Student: What chemical problem does this site pose for a binder?

Tutor: The target, the C-terminal domain-containing protein of the DnaA replication initiator type from Mesorhizobium, presents helices and short loops that mix acidic, basic and greasy side chains. A binder has to cover the greasy patches while accommodating the charges beside them. Every structure and outcome here is computed, with nothing measured in the lab.

Student: The target sequence is: MKRVAEKSRPKRVATTLHAMIKQRGIPEWVRQIVRETCIEYGVPMVRVLGACRRAEVCLARYAAIYRVKHIRRRASAKKIGEWFGRDHTSVFFALARHAEITGRPSLTRYALVSCANPKRRPKPRKIR

The starting nanobody is: QVQLQESGGGLVQAGSSLRLACAATGSSSNFNIMGWYRQAPGKQRGMVAIITSKGLPFYADSVKGRFTISRDNAKNTVYLQMNSLKPEDTATYYCHAINYGDSGPSFPSDAYWGQGTQVTVSS

Structure prediction before any mutation:
Amino acid sequence: MKRVAEKSRPKRVATTLHAMIKQRGIPEWVRQIVRETCIEYGVPMVRVLGACRRAEVCLARYAAIYRVKHIRRRASAKKIGEWFGRDHTSVFFALARHAEITGRPSLTRYALVSCANPKRRPKPRKIR
Amino acid sequence: QVQLQESGGGLVQAGSSLRLACAATGSSSNFNIMGWYRQAPGKQRGMVAIITSKGLPFYADSVKGRFTISRDNAKNTVYLQMNSLKPEDTATYYCHAINYGDSGPSFPSDAYWGQGTQVTVSS
């Protein structure tokens, strides 16, 4: 058997995006929400589902997570996190942050600690 | 019917300033998000600056410290003050607005784009 030479390959949007969707089992209705949100924010889906930290990509990611939770309120933060490649704490932060910056209703009982630096992301406080 | 009307583009020398404005007509409410995107030939459209209805701005790294976004909610207008312009700022600049409706669980947001205004910065 002939071993294929290892090469550094350029990242490709379509290849990386398809792999993430398949690996995470992202449902079609969630994919549609992400697609629409990406169009609204002018950002690529692969970056929203990936680790990109550009401001407009983060805003789009928060908006997409918010819409997913709004449509399926019983979906756990853990499950939503699995679709977006994030842990559940990041999902709670995204929900609270989107509500805060847009004035939309809160979809979580967590409260954000006040922060002078908008790039800093305090952990949500649990309320039981 | 919402329309975004852009103004303020032009041809300027490097180091100059320009102020873009975009007035929204046909909407009775403020947009949750207004902002500016730009696209240079052969490149993908990218965010320049976004501002929320509460006045919270976000900037692309390439323009921080040089550009300032602001909005006048009474006039449904967003502004972009562009200082210390560089040749790499040459692009078509598009006004953008998003309204998150409170419609049911399957709603799309209402998103709008202007027709674009050309900004050209010569060395």

Numbering runs sequentially along each chain, without an antibody scheme. Each mutant changes the binder's running best, initially this design. Are S53N, L56R, I98L and S109R likely to reinforce the interaction?

Tutor: No, it is likely to be badly undermined. Originally, binder L56 rests on target I101, while in CDR3, I98 lies against target E40 and Y41, and S109 hydrogen-bonds to E40. S53 only grazes target T102. The mutant has no reliable placement, so no single change can be blamed.

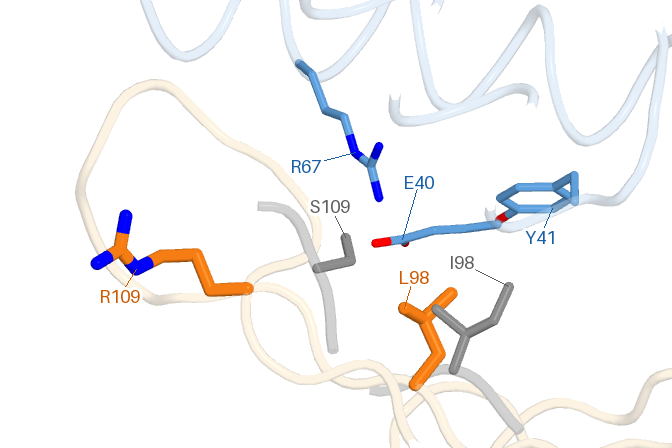
Binder I98L and S109R near target E40, Y41 and R67, with old side chains gray, new ones orange and target residues blue. These views use one predicted model apiece and draw its polar contacts as dashes; some don't hold up in repeat predictions, and the text doesn't count them.

Student: Do K54S, I98Y, S109K and A111T strengthen or weaken the complex?

Tutor: They are predicted to weaken it greatly, leaving its arrangement uncertain. Binder K54 has little contact to lose, but I98, S109 and A111 all meet target E40. Lysine might seem a natural partner for glutamate, yet enlarging all these side chains together may crowd it.

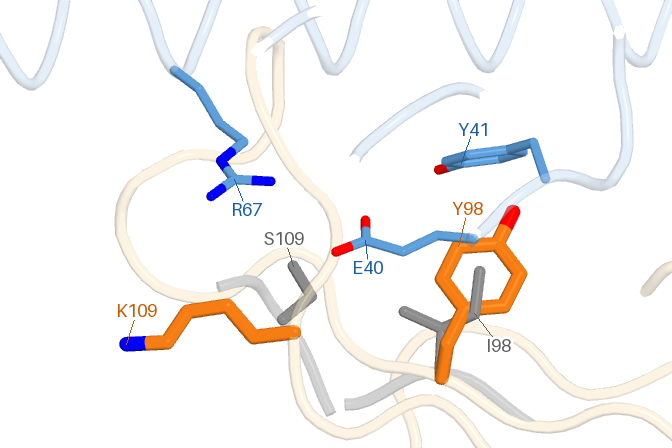
Binder I98Y and S109K, overlaid on the earlier pose, near target E40, Y41 and R67.

Student: Is the mutant with I50F, K54V, I98W and P105I better, worse or the same as the running best?

Tutor: Far worse, in the prediction, with no dependable pose. Binder I50, K54 and P105 only brush the target beforehand. Tryptophan may be too large for the place I98 occupies against target E40 and Y41, though its effect is not isolated.

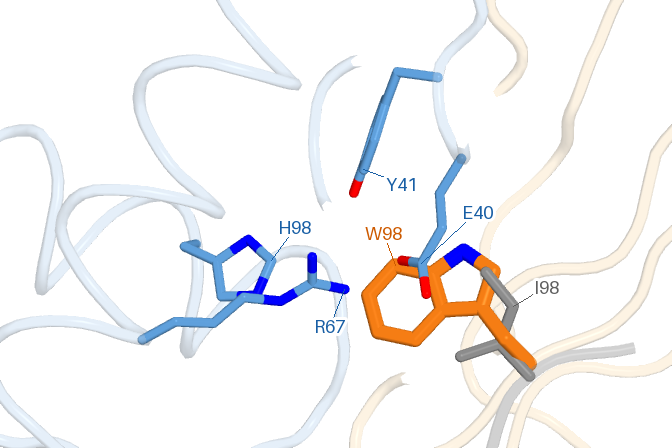
Binder I98W near target E40, Y41, R67 and H98.

Student: Would I33T, S53R, F107N and S109R disrupt binding?

Tutor: Yes, severe disruption is predicted, and the new contacts cannot be trusted. Binder I33 and S53 start with marginal contacts. The clearer sacrifices are the F107 ring against target H70 and the small S109 hydroxyl bonded to target E40.

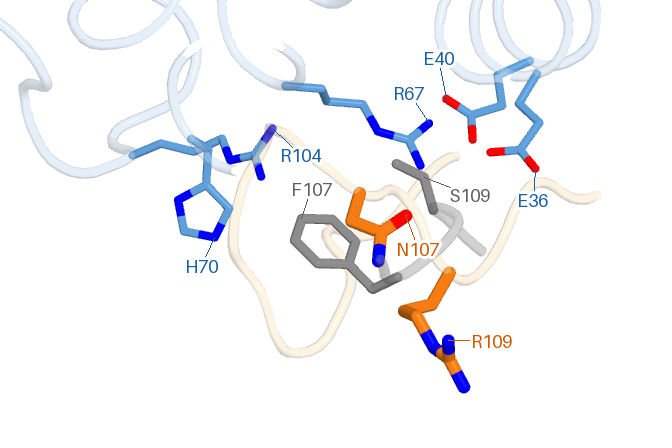
Binder F107N and S109R, overlaid on the earlier pose, near target E36, E40, R67, H70 and R104.

Student: Are I98P and G101N likely to reinforce the interaction?

Tutor: No, it is likely undermined, and the pose becomes uncertain. Binder G101 only skims target R104, whereas I98 covers target E40 and Y41. Proline restricts the backbone and asparagine is less flexible than glycine, so either could reshape CDR3.

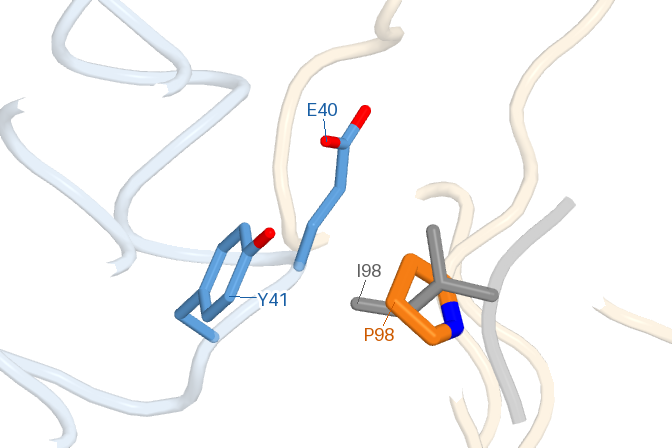
Binder I98P, overlaid on the earlier pose, near target E40 and Y41.

Student: Do N99Y and P108R strengthen or weaken the complex?

Tutor: They are predicted to strengthen it, and both are carried into the running best. Neither CDR3 position holds a steady target contact before or after, although binder F58 now reaches target A55. The contacts do not really explain the gain.

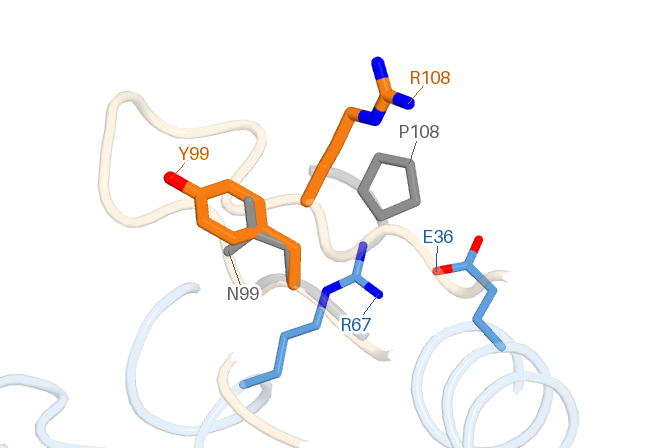
Binder P108R and N99Y, with target E36 and R67.

Student: How does the mutant with I33L, Y100N, P105F and A111P compare with the running best?

Tutor: It is predicted to be far worse. Binder Y100 hydrogen-bonds to target Y41 and lies against Y41, H98, T102 and R104, whereas asparagine reaches only R104. Binder L33 gains contact with target Y41, F105 meets target H70, and P111 stays against target E40. These apparently cannot compensate, perhaps because the ring's broad coverage is gone.

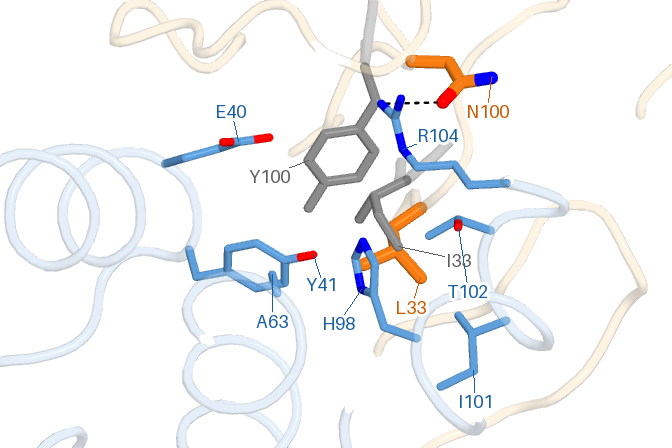
Binder Y100N and I33L near target E40, Y41, H98, T102 and R104.

Student: Would Y100G with S109V disrupt binding?

Tutor: Yes, the expected loss is large, and no convincing pose emerges. Glycine removes the binder's tyrosine ring altogether, and valine lacks the hydroxyl that bonds to target E40. Either could be responsible.

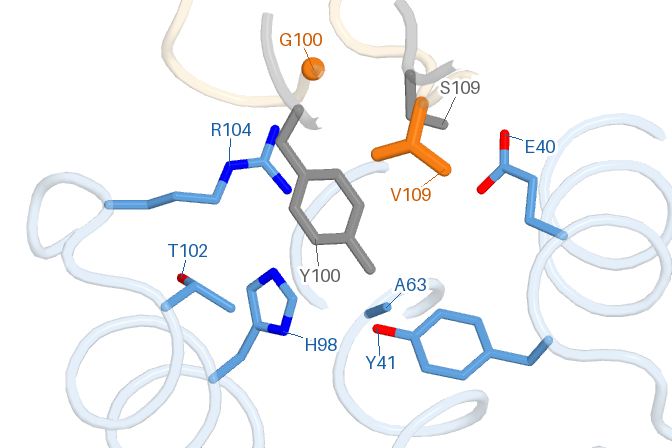
Binder Y100G and S109V, overlaid on the earlier pose, near target E40, Y41, H98, T102 and R104.

Student: Is the interaction likely to be reinforced by F58W, D102L, G104L and F107Q?

Tutor: No, likely undermined. In CDR2, W58 keeps target L59 but loses A55. Binder L102 still touches target R104, without the aspartate's salt bridge. Binder Q107 only grazes the target where phenylalanine lay against target Y66, H70 and R104. New contacts from binder L104 and the P105 backbone to target H70 seem insufficient.

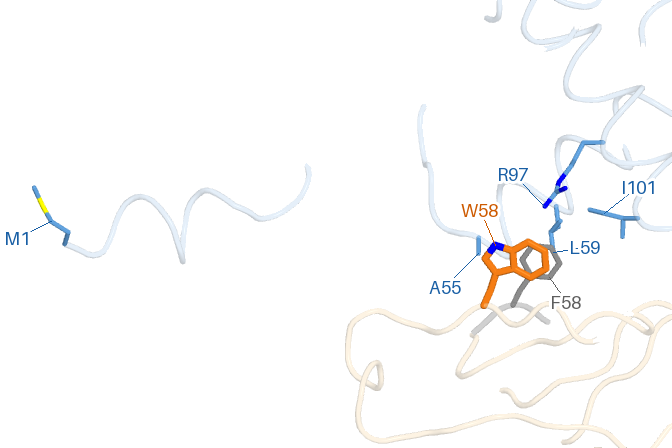
Binder F58W near target A55, L59, R97 and I101.

Student: Does T52S strengthen or weaken the complex?

Tutor: It is predicted to strengthen it greatly and joins the running best. Threonine at this CDR2 position simply rests against target I101. Serine keeps that contact and also hydrogen-bonds to the I101 backbone, plausibly because losing a methyl lets the hydroxyl approach. Binder L56 also settles onto target I101, while F58 leaves target A55 and Y100 stops pressing against target Y41.

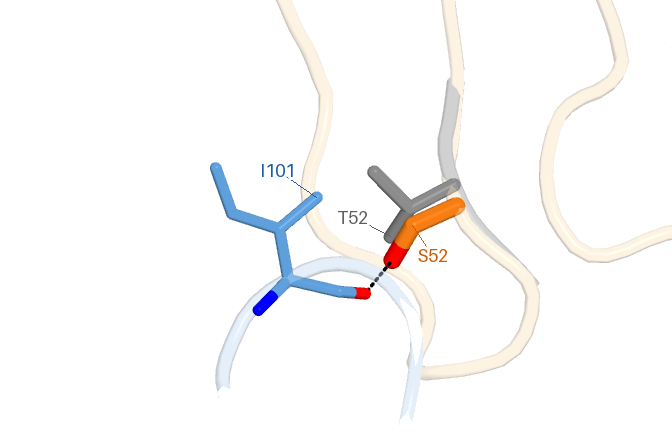
Binder T52S beside target I101.

Student: Is the mutant with P57T, S106N, F107P and S109G better, worse or the same?

Tutor: Better, by prediction, so all four are carried forward. Binder P107 keeps target H70 and I71, adds R67, and bonds through its backbone to R104. Binder G109 now uses its backbone to bond to target E40. Position 57 stays out of contact, and 106 loses its backbone bond to target R67. Elsewhere, binder S53 bonds to the target T102 backbone, and I50 and R108 meet target E56 and R67, respectively. CDR3 may sit more snugly, but no one change earns the credit.

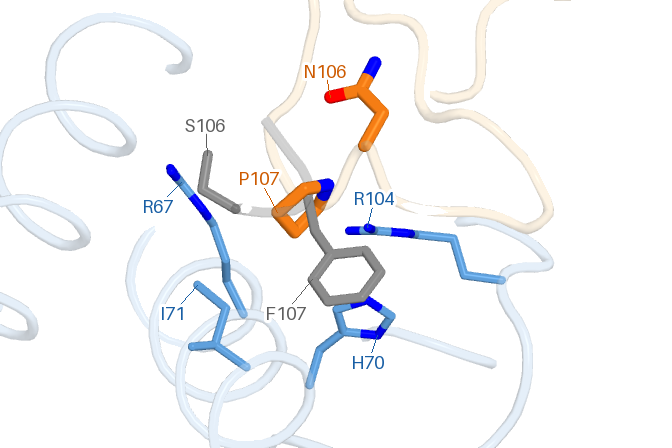
Binder F107P and S106N near target R67, H70, I71 and R104.

Student: Would Y100G alone disrupt binding?

Tutor: Yes, the predicted damage is severe, with no trustworthy pose left. This isolates the binder's tyrosine. Glycine can neither replace its hydrogen bond to target Y41 nor cover target H98, T102 and R104, and may also loosen the loop.

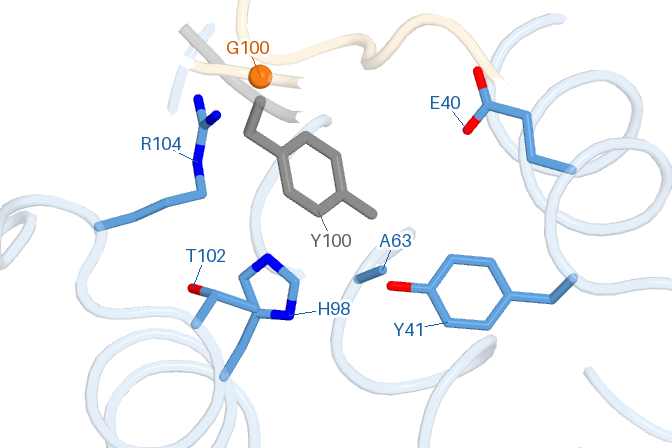
Binder Y100G near target E40, Y41, H98, T102 and R104.

Student: Is S52L likely to reinforce the interaction?

Tutor: No, it is likely to undermine it badly, and the binder cannot be placed reliably. Leucine might appear to suit the greasy target I101, but it has no hydroxyl for that residue's backbone. Since even threonine fares worse than serine, space is probably tight.

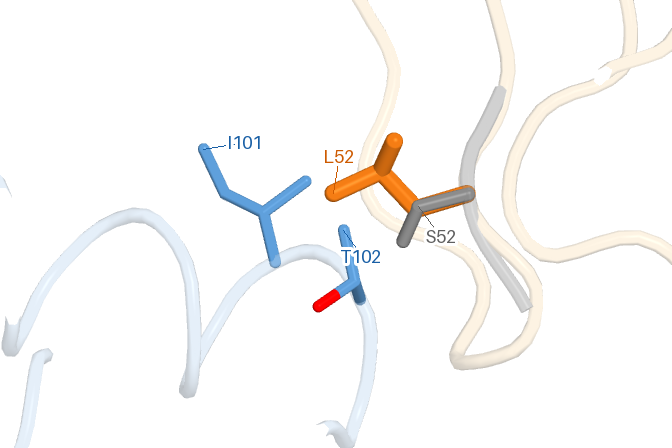
Binder S52L, overlaid on the earlier pose, near target I101 and T102.

Student: Do S52F, S53D, L56Y and A111P strengthen or weaken the complex?

Tutor: They are expected to weaken it greatly, leaving the pose unresolved. The binder gives up the serines bonded to the backbone of target I101 and T102, L56 against target E100 and I101, and A111 against target E40. Phenylalanine at 52 is a suspect, given the leucine result.

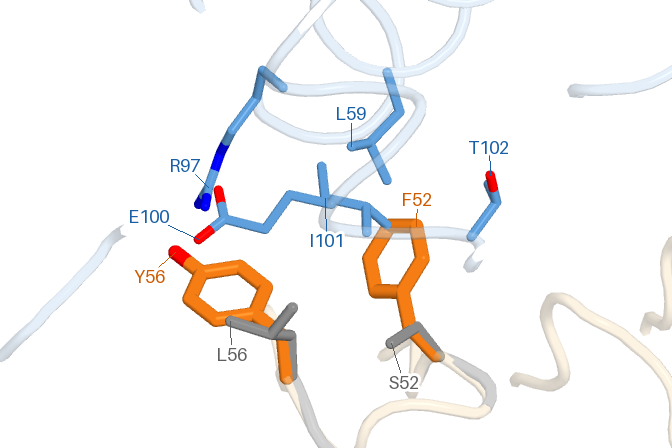
Binder L56Y and S52F, overlaid on the earlier pose, near target L59, E100, I101 and T102.

Student: How does the mutant with I50L, Y100W, G101S and D102Y compare with the running best?

Tutor: It is predicted to be worse. Binder W100 covers target Y41, H98 and T102, but hydrogen-bonds to E40 instead of Y41. Binder Y102 gains target Y66, H70, H98 and R104, while S101 stays out of contact. However, binder L50 trades target E56 and L59 for Y41, and the hydrogen bonds from binder N32, S53 and P107 disappear. Added aromatic contact may come at the expense of fit elsewhere.

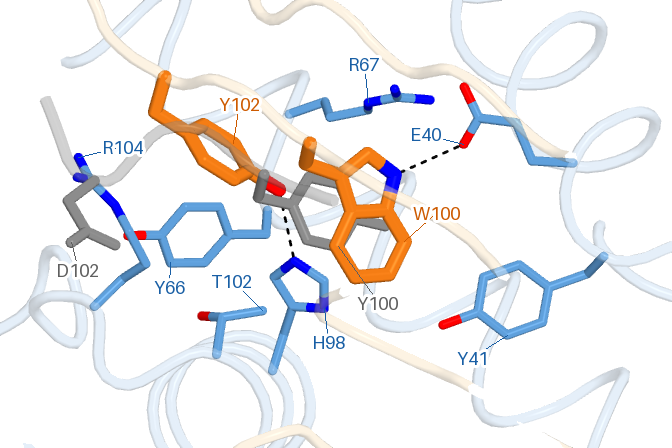
Binder Y100W and D102Y near target E40, Y41, Y66, H98, T102 and R104.

Student: Would K54L with Y100E disrupt binding?

Tutor: Yes, the modelled loss is large. Binder E100 forms salt bridges with target R67 and R104, but abandons Y41, H98 and T102. Binder L54 only brushes target G103, where lysine rested, and binder I50, S53 and I98 lose contacts too. Charge pairing seems a poor substitute for the ring, although the change at 54 may contribute.

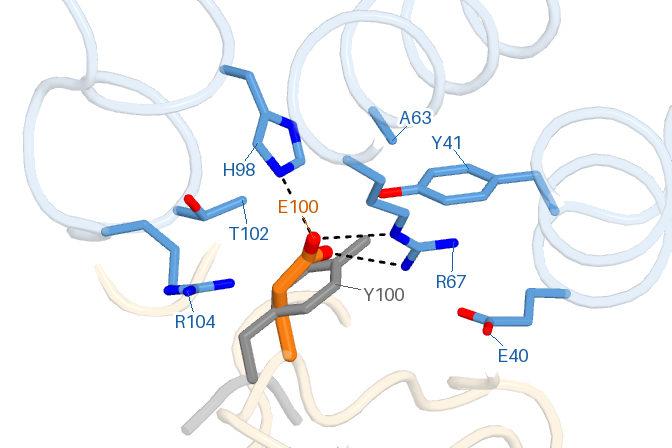
Binder Y100E near target Y41, R67, H98, T102 and R104.

Student: Are I33T and I98L likely to reinforce the interaction?

Tutor: No, it is likely to be badly undermined. In CDR1, T33 moves closer to target I101 and T102, but binder L98 fails to hold target E40 and Y41. The pose shifts, breaking the bond from framework Y37 to the target Y41 backbone and pulling binder I50 off target E56 and L59. Isoleucine's branching may matter, though the two changes are not separated.

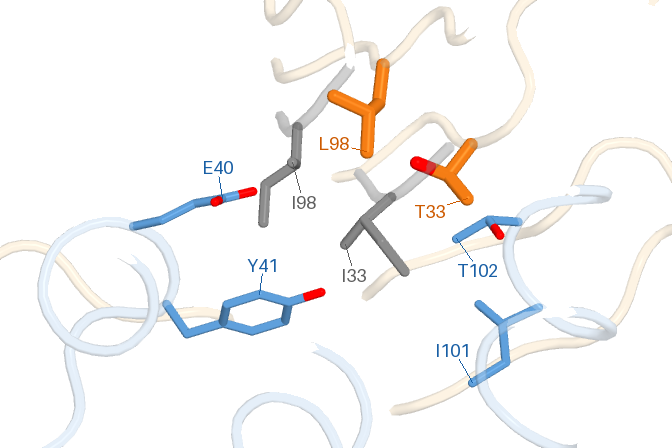
Binder I33T and I98L near target E40, Y41, I101 and T102.

Student: Does R108Y strengthen or weaken the complex?

Tutor: It is predicted to weaken it. In the running best, binder R108 forms a salt bridge with target E36, despite the like charge of target R67 nearby. Tyrosine touches both and hydrogen-bonds to E36, but binder S53 and K54 lose their holds on target T102 and G103. The salt bridge appears to be worth the nearby repulsion.

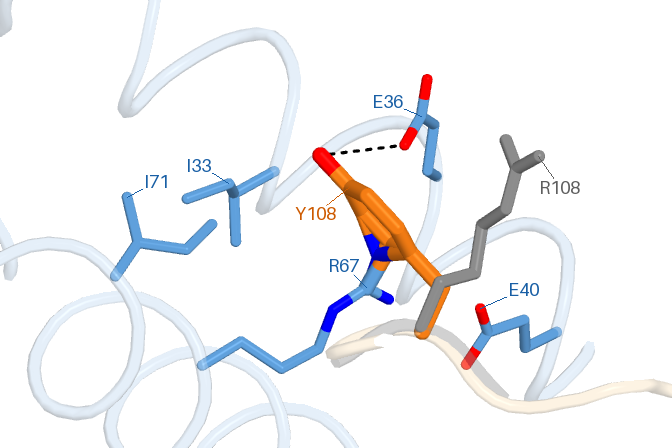
Binder R108Y near target E36, E40, R67 and I71.

Student: Which design is best overall?

Tutor: The one carrying T52S, P57T, N99Y, S106N, F107P, P108R and S109G. Its modelled interface is confident, and it is predicted to bind far better than the start.

Its sequence is: QVQLQESGGGLVQAGSSLRLACAATGSSSNFNIMGWYRQAPGKQRGMVAIISSKGLTFYADSVKGRFTISRDNAKNTVYLQMNSLKPEDTATYYCHAIYYGDSGPNPRGDAYWGQGTQVTVSS

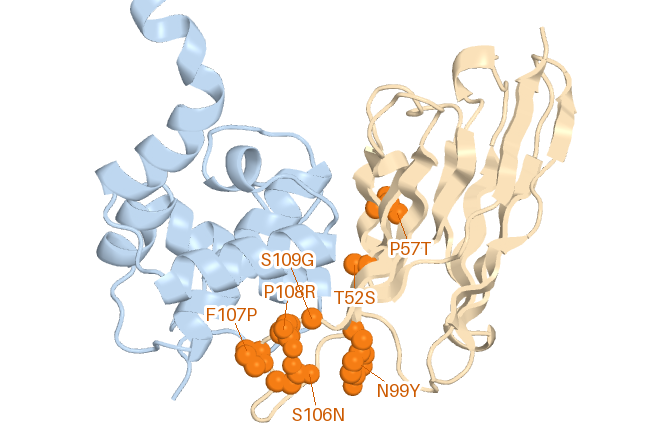
The final complex, with the target pale blue, the binder pale orange and side chains that differ from the start as orange spheres.

Student: What does this target want from a binder?

Tutor: Single changes give the clearest evidence. The predictions favor a small hydroxyl at binder 52 for the target I101 backbone, tyrosine at 100 spanning target Y41, H98, T102 and R104, and arginine at 108 beside target E36.

With less certainty, they favor keeping binder I98 against target E40 and Y41, small residues at 109 and 111 beside E40, and proline at 107 against target R67, H70 and I71. Nonpolar binder I50, L56 and F58 cover the patch around target L59 and I101, while binder N32, Y37, S53 and H96 hydrogen-bond to the target's backbone.

They disfavor bulk at 52 and losing the ring at 100. Every mutant that replaces I98, or puts a larger residue at 109, also fares worse, though always alongside other changes. An added salt bridge or aromatic contact is no guarantee of a predicted gain when the existing fit is lost.